Designing an antibody Fv against a Shewanella DUF2492 protein

Our starting design is an antibody Fv whose heavy and light chains both rest against a largely helical patch of the target, a DUF2492 family protein from an unclassified Shewanella.

Target sequence: MTQSIHGHKVMDFMVELGLKVELDLIAAIQHQFGASQRFHTCSATDLDAKALLDFLKTKGKLVAIEGEQWQLAAGQKCDH

Starting design: VH: EVQLVESGGGLVQPGGSLRLSCATSGFTFDEYGMSWVRQPPGKALEWLGFIRDEANGETTEYSASVKGRFSISRDNSQSILYLQMNTLRAEDSATYYCARELEKTGLILYWGQGTSVTVSS VL: DIVMTQSPSSLAVSAGEKVTMSCKSSQSLLDDYYKKNYLAWYQQKPGQSPKLLIYWASHRKSGVPDRFTGSGSGTDFTLTINGVQAEDLAVYYCKQSYSGNTFGGGTKLELK

Computed backbone of the complex, before any changes:
């Protein structure tokens, strides 16, 4: 019985470890947090790993450059 | 920035007890698992145990070398991790590190500076 | 319990040389489903706390120079430093997290 995880924890995981942009992020998130894990943000709930990643990319929270590691866009974390 | 600061080390007699504290800042403490690792002078690192985050029930795991003698607890309101050490022996003399550890992969991304414990007559 | 064996226990090299050190586990550390090895390398410089260098046997943590390369799978793992620098003087520990948590005995790197 797993409580929802805030997307900032997933962003920290991606950035602190320096996950490569080419890595299968859905598998990596599922490996670390659980295959059935649900996520939320300040404005979205009940996301699976794919939906969370789509949300983060759409909101411009992460920078993706081929051959590089994931980085936070301007140090952004969840606000209102 | 993430900071982990251990305290409470010192000299203690064999059979005695000691409680170590780890004051944390720079992250949401109750969301992260925490561990203790020790290092006797001039020797290898030894993982001691782990306490899960609040959402995972703050359950604990221990190495065989300390199970039954040491206990890990946390105060999420104060963002403090504790190590209670009982029935201390000479072989427990070491630098004790507080660490932030990822639950499933066991990766330790942040370490404190350590506090020294000496068990001696 | 999984036993972790590191070799050599120490070595001395000149700056700019290539260094290789070994870590062996008594059981496979490979996750069958995600195909990741639960093996990490930590660096501990003199008088400092350890820090993570390599995770999943071969992935560099953010900020780790690419002269550090982790390789291997299953039970046999290697850390390579290609072009050792003075700042690399440290003890290097491997750690398994497949079943329980166990550090190796360490490999001490010294400069001649």
């Amino acid at each position: 019985m797993t409580q929802s995880i805030h997307g900032h924890k997933v962003m920290d995981f991606m950035v602190e470890l320096g996950l490569k942009v080419e890595l299968d992020l859905i598998a990596a998130i599922q490996h670390q947090f659980g295959a059935s894990q649900r996520f939320h943000t300040c404005s979205a709930t009940d996301l699976d790993a794919k939906a969370l990643l789509d949300f983060l990319k759409t909101k411009g929270k992460l920078v993706a450059i081929e051959g590089e590691q994931w980085q936070l866009a301007a140090g952004q974390k969840c606000d209102h | 920035e993430v900071q982990l600061v251990e305290s409470g080390g010192g000299l203690v007699q064999p059979g005695g007890s000691l409680r170590l504290s780890c004051a944390t800042s720079g992250f949401t403490f109750d969301e992260y698992g925490m561990s203790w690792v020790r290092q006797p002078p001039g020797k290898a690192l030894e993982w001691l145990g782990f306490i899960r985050d609040e959402a995972n029930g703050e359950t604990t795991e221990y190495s065989a070398s300390v199970k039954g003698r040491f206990s890990i607890s946390r105060d999420n309101s104060q963002s403090i991790l504790y190590l209670q050490m009982n029935t201390l022996r000479a072989e427990d003399s070491a630098t004790y590190y507080c660490a932030r550890e990822l639950e499933k992969t066991g990766l330790i991304l942040y370490w404190g500076q350590g506090t020294s414990v000496t068990v001696s007559s | 319990d999984i036993v972790m064996t590191q070799s050599p226990s120490s070595l001395a090299v000149s700056a700019g040389e290539k260094v290789t050190m070994s870590c062996k586990s008594s059981q496979s550390l490979l996750d069958d489903y995600y195909k990741k090895n639960y093996l990490a390398w930590y660096q501990q410089k003199p008088g400092q706390s350890p820090k993570l260098l390599i995770y999943w046997a071969s992935h560099r943590k953010s900020g780790v120079p690419d002269r550090f390369t982790g390789s291997g799978s299953g039970t046999d793992f290697t850390l390579t430093i290609n072009g050792v620098q003075a700042e690399d003087l440290a003890v290097y520990y491997c750690k398994q997290s497949y079943s329980g948590n166990t550090f190796g005995g360490g490999t001490k790197l010294e400069l001649k």

The prefixes H: and L: mark the binder's heavy and light chains, so unprefixed residues such as H31 and L17 are the target's. Numbering runs sequentially along each chain. All structures here, and all verdicts on binding, come from computation rather than measurement.

CDR-H3 lies across two target helices, touching F13, E16 and L17 on one and Q32 on the other, with H:R100 forming a salt bridge to E16. CDR-H1 and CDR-H2 meet K9, while the light chain covers L17, L19, Q30 and H31. This design is the current lead as we begin.

Problem. Do H:Y32R and L:Y55H hurt binding?

Solution. Yes, they are predicted to hurt it. H:Y32 touched K9 and hydrogen-bonded to D12, while the framework residue L:Y55 lay against L17 and L19 and bonded to the L17 backbone. The variant cannot be placed reliably on the target, so its contacts are unknown.

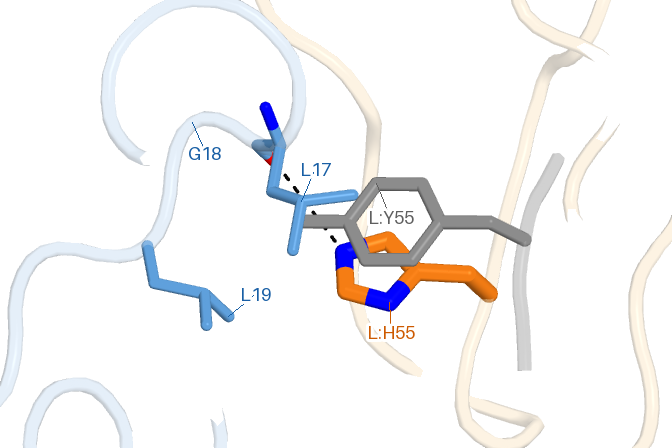
L:Y55H beside L17, G18 and L19, with the old side chain gray, the new one orange and target residues blue. The close-ups each come from a single predicted structure, whose polar contacts are dashed; only those that persist from model to model count as bonds in the text.

Problem. Which binds more tightly, the current lead or a variant with H:A55D, H:T105M and H:L109I?

Solution. The variant, by a large predicted margin, and it becomes the current lead. In CDR-H3, H:T105 only hydrogen-bonded to Q32; methionine reaches F13, L17, A28, H31 and Q32 and bonds to Q32 through its backbone. H:D55 still touches Q3, and H:I109 keeps E16 but leaves L17. Filling the greasy space between the helices plausibly drives the gain, though no mutation is tested alone.

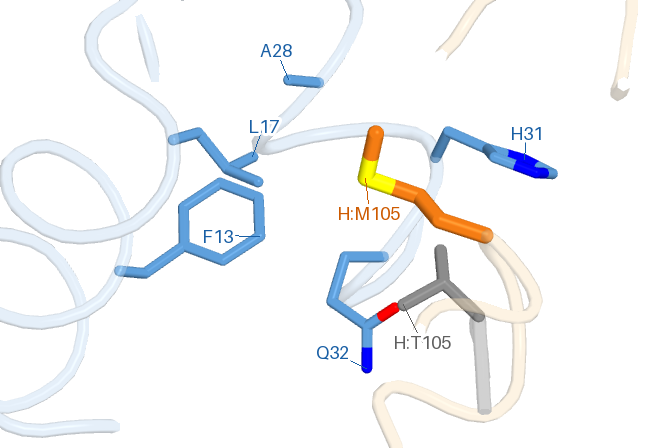
H:T105M among F13, L17, A28, H31 and Q32.

Problem. How should a variant with H:Y32L and L:Y34R rank against the current lead?

Solution. Below it in predicted binding. Leucine in CDR-H1 loses the tyrosine's contact with K9. In CDR-L1, arginine retains H31 but gives up A27 and Q30. Broad aromatic rings may cover these surfaces better.

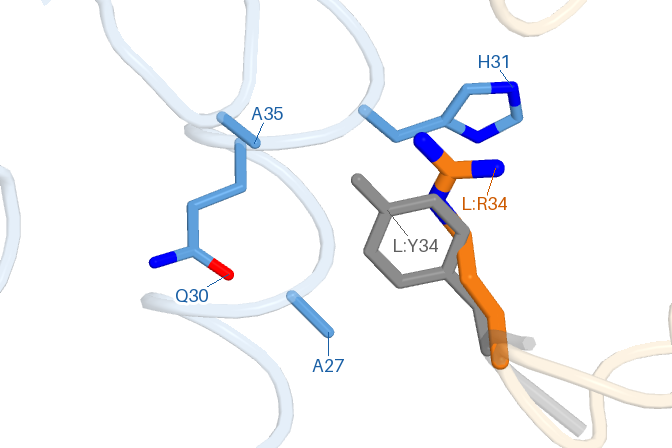
L:Y34R near A27, Q30, H31 and A35.

Problem. Does a variant with H:L102F and H:M105A gain or lose affinity?

Solution. It loses a great deal of predicted affinity. H:F102 touches F13 and Q32 as leucine did. H:A105 keeps the backbone bond to Q32 but none of methionine's packing, so the emptied space is the likelier cause.

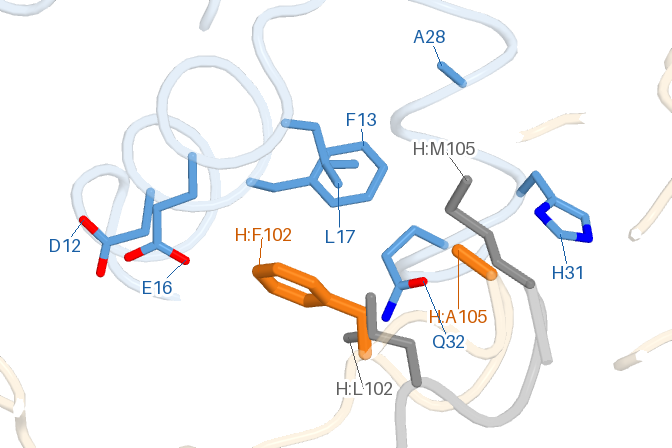
H:M105A and H:L102F with F13, L17, A28, H31 and Q32.

Problem. Is binding gained or reduced with H:E31I and L:S62Y?

Solution. Sharply reduced, by prediction. H:I31 preserves a backbone bond to K9 and adds packing there. In CDR-L2, L:S62 hydrogen-bonded to the backbone of V15, E16 and G18, which tyrosine merely grazes. This helix end may need a small polar partner, though losing an acid near K9 could also matter.

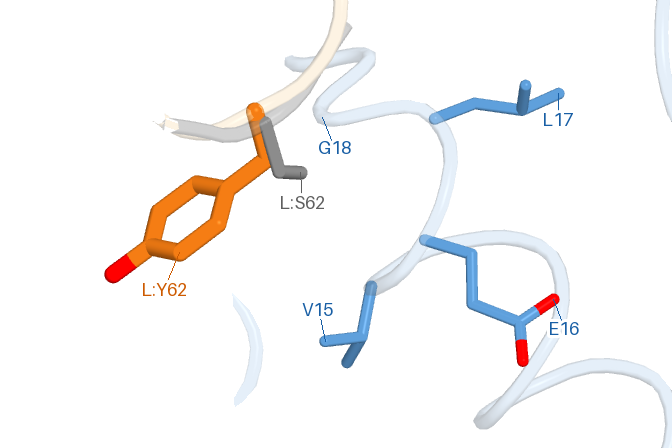
L:S62Y beside V15, E16, L17 and G18.

Problem. Would the binder bind better or worse after H:D55Y and H:Y110F?

Solution. Neither; it should be similar, and the current lead stays. Tyrosine touches Q3 as aspartate did. H:F110 still rests against E16 but cannot hydrogen-bond to it, which suggests that bond is dispensable.

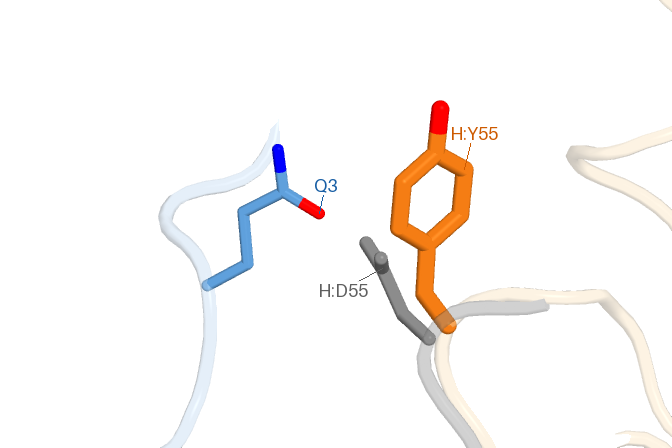
H:D55Y next to Q3.

Problem. Do L:Y38D and L:H59F hurt binding?

Solution. No, they are predicted to help, and this variant becomes the current lead. In CDR-L2, phenylalanine trades histidine's hydrogen bond to D24 for packing against it, and may suit neighboring L19 better. In CDR-L1, L:D38 gives up the tyrosine's bond and most of its contact with H31, while L:Y34 gains a bond to the Q30 backbone. The credit cannot be divided.

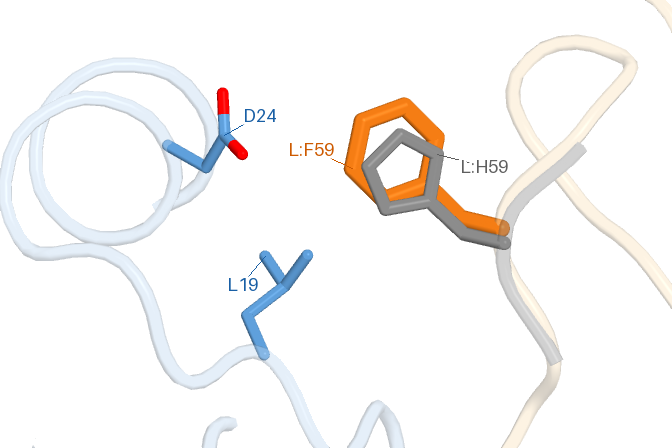
L:H59F against L19 and D24.

Problem. Which binds more tightly, the current lead or a variant with L:K61N and L:S62N?

Solution. Neither; they look equivalent in the model, so the current lead stands. L:K61 and its replacement only brush the target. L:N62 loses G18 but still bonds to the backbone of V15 and E16, consistent with a compact polar residue sufficing here.

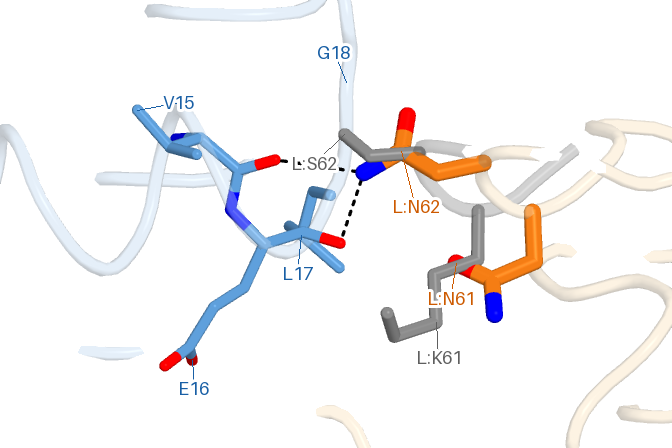
L:S62N and L:K61N beside V15, E16, L17 and G18.

Problem. Where should a variant with H:D53E and H:L102I rank?

Solution. Below the current lead in predicted binding. H:E53 forms a salt bridge with K9, which aspartate by now hardly reaches, and H:I102 retains F13 and Q32. However, H:M105 loses its hold on Q32. Isoleucine's branching may disturb the loop, outweighing the salt bridge.

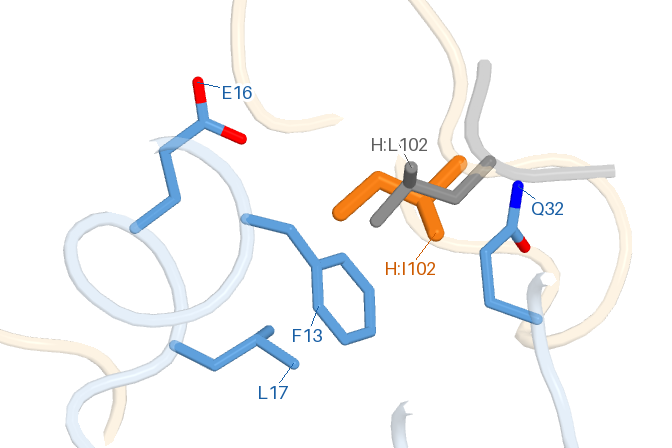
H:L102I with F13, E16, L17 and Q32.

Problem. Does a variant with H:G33A and H:K104R gain or lose affinity?

Solution. It gains predicted affinity and becomes the current lead. Neither glycine nor alanine at H:33 makes lasting target contact, and arginine repeats lysine's packing and backbone bonds with H31 and Q32. Nearby, H:E103 gains a hydrogen bond to Q32. The loops may sit better, but the mutated residues' own contacts do not explain the gain.

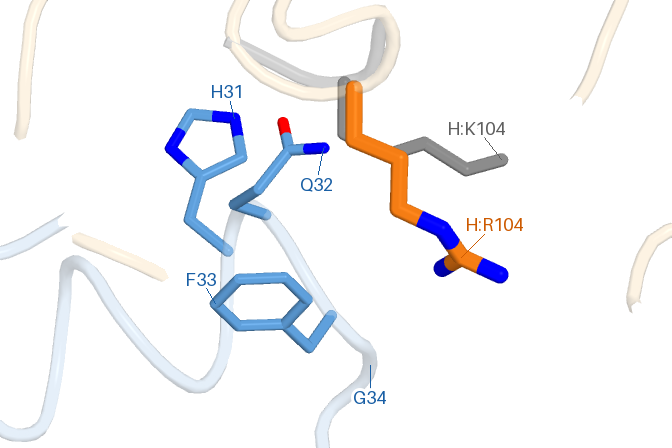
H:K104R beside H31, Q32, F33 and G34.

Problem. Is binding gained or reduced with H:R104L and H:M105D?

Solution. Greatly reduced, by prediction. Both original residues gripped H31 and Q32, and the variant has no trustworthy placement. A charge in methionine's seat beside F13 and L17 is probably costly, although we have no new contacts to inspect.

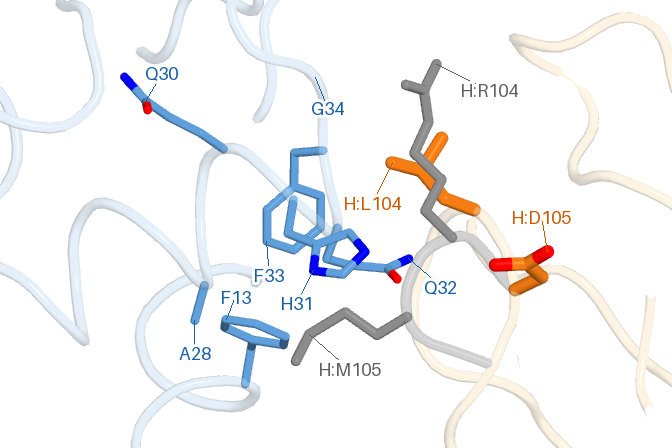
H:R104L and H:M105D laid onto the earlier design's pose, near F13, A28, H31 and Q32.

Problem. Would the binder bind better or worse after L:Y55K and L:F59L?

Solution. Much worse, the model suggests. Lysine keeps the tyrosine's contacts with L17 and L19, including the bond to the L17 backbone, but brings a charge to these leucines. L:L59 scarcely reaches L19 and D24, where phenylalanine packed. Either lost ring could be responsible.

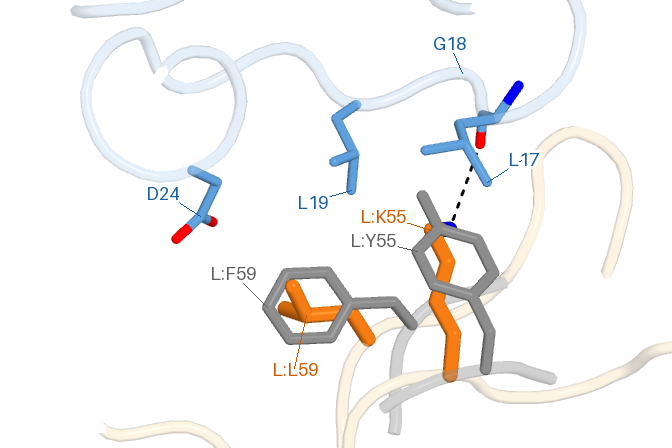
L:Y55K and L:F59L with L17, G18, L19 and D24.

Problem. Do H:L102K and H:E103L hurt binding?

Solution. Yes, severely in the prediction. H:K102 keeps F13 and Q32 and adds a salt bridge to E16. But H:L103 cannot make glutamate's hydrogen bond to Q32, and H:R104 loses its backbone bond there too. The salt bridge apparently cannot offset a looser grip on Q32 or a charge beside F13.

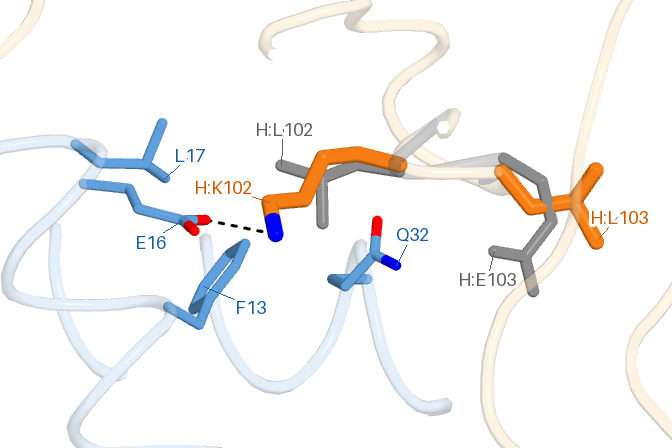
H:L102K and H:E103L near F13, E16, L17 and Q32.

Problem. Which binds more tightly, the current lead or a variant with H:L102T and L:Y55M?

Solution. The current lead, by a wide computed margin. Threonine, shorter than leucine, hardly reaches F13 and Q32. Methionine retains L17 and L19 but loses the tyrosine's bond to the L17 backbone. Both losses may contribute.

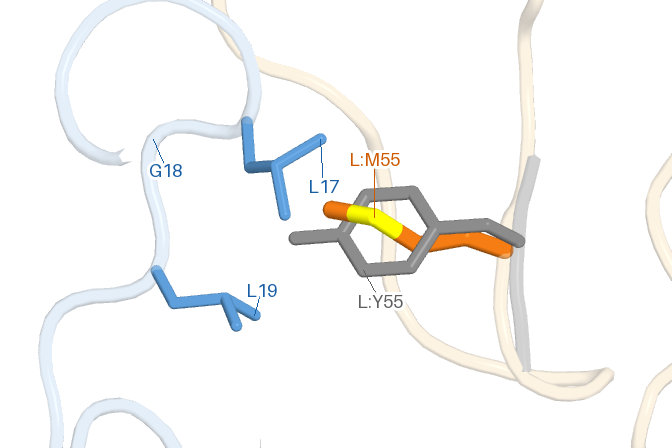
L:Y55M beside L17, G18 and L19.

Problem. How should a variant with H:M105D and L:Y33K rank?

Solution. Far below the current lead in predicted binding. H:D105 hydrogen-bonds to H31 and holds Q32 but abandons F13 and L17, and H:R104 loses its backbone bonds. In CDR-L1, lysine largely gives up the tyrosine's contact with A35. As with alanine, the result suggests H:105 needs hydrophobic reach.

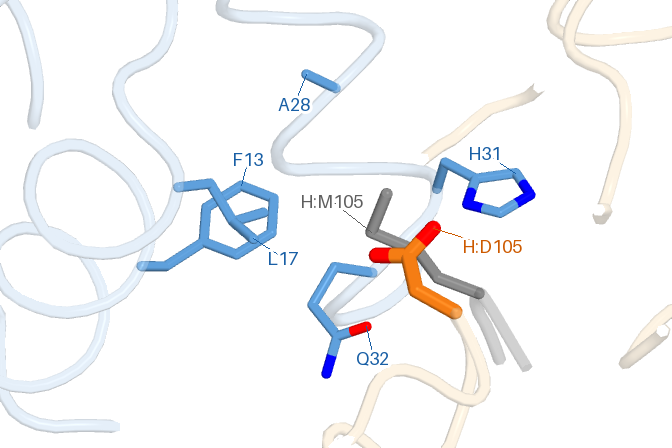
H:M105D among F13, L17, A28, H31 and Q32.

Problem. Does a variant with L:Y55V and L:K61R gain or lose affinity?

Solution. It loses predicted affinity. Valine only skims L17, giving up L19 and the hydrogen bond. L:R61 gains a bond to the E16 backbone, but L:S62 loses its bonds to V15 and E16. The arginine seems unable to compensate.

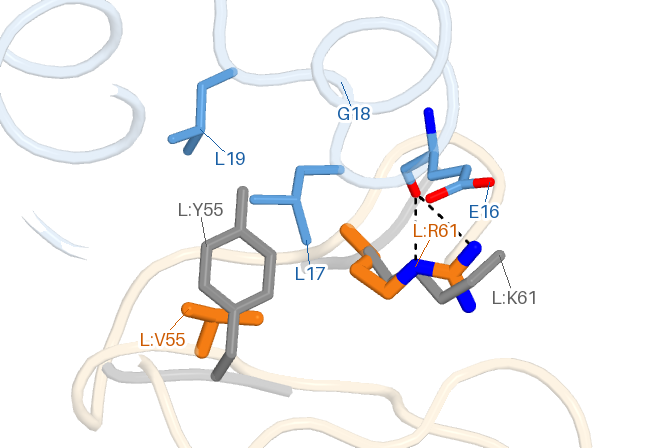
L:Y55V and L:K61R with E16, L17, G18 and L19.

Problem. Is binding gained or reduced with H:R100K, L:Y55D and L:F59D?

Solution. Heavily reduced, as modelled. H:K100 preserves the salt bridge to E16. Both aspartates pair with K20, but the rings' packing against L17 and L19 is gone, and L:D59 sits near the like-charged D24. Exposed salt bridges are probably a poor exchange for covered leucines.

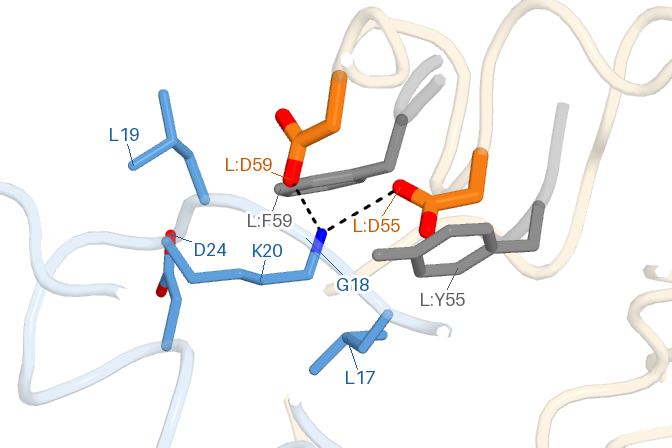
L:Y55D and L:F59D near L17, L19, K20 and D24.

Problem. Would the binder bind better or worse after H:E31I and L:Y55K?

Solution. Far worse, by prediction. Isoleucine again adds packing against K9, and lysine again keeps the tyrosine's contacts, so the direct contacts explain little. Elsewhere, L:W56 loses a bond to H31 and L:S62 loses bonds to V15 and E16, hinting at a shifted light chain.

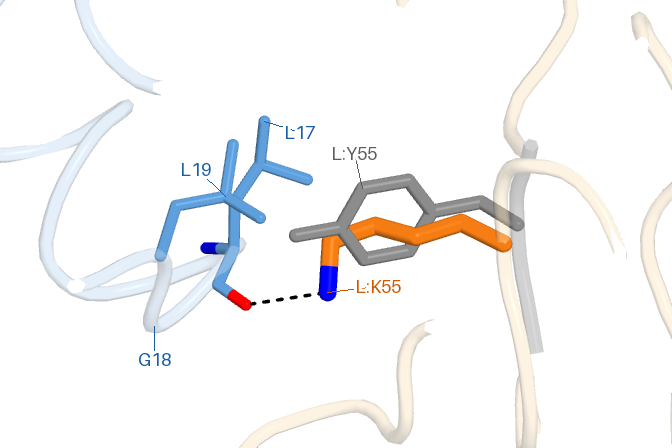
L:Y55K beside L17, G18 and L19.

The best design overall carries H:G33A, H:A55D, H:K104R, H:T105M, H:L109I, L:Y38D and L:H59F. It is predicted to bind far better than the start, with a confidently modelled interface.

Final design: VH: EVQLVESGGGLVQPGGSLRLSCATSGFTFDEYAMSWVRQPPGKALEWLGFIRDEDNGETTEYSASVKGRFSISRDNSQSILYLQMNTLRAEDSATYYCARELERMGLIIYWGQGTSVTVSS VL: DIVMTQSPSSLAVSAGEKVTMSCKSSQSLLDDYYKKNDLAWYQQKPGQSPKLLIYWASFRKSGVPDRFTGSGSGTDFTLTINGVQAEDLAVYYCKQSYSGNTFGGGTKLELK

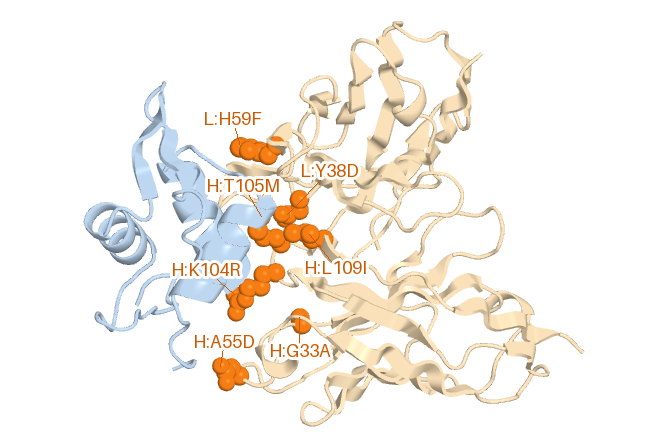
The whole final complex, with the target pale blue, the binder pale orange and side chains that differ from the start as orange spheres.

What does this target want? Because mutations always came in groups, each preference is an inference. The predictions favor a long hydrophobic side chain at H:105, reaching F13 and L17 between the helices, with leucine at H:102 beside it. They favor H:E103 and H:R104 holding the helix end at H31 and Q32. Every lead also keeps the H:R100 salt bridge to E16.

On the light chain, they favor aromatic cover for L17 and L19: phenylalanine at L:59 and tyrosine at L:55, where every replacement came in a variant that fared worse. A small hydrogen-bonding residue suits L:62, and the tyrosines at L:34 and H:32 appear worth keeping. H:55 and the hydroxyl of H:Y110 look more negotiable.

The predictions argue against shrinking or charging the residues that cover F13, L17 and L19, against bulk at L:62, and against trading close packing for salt bridges.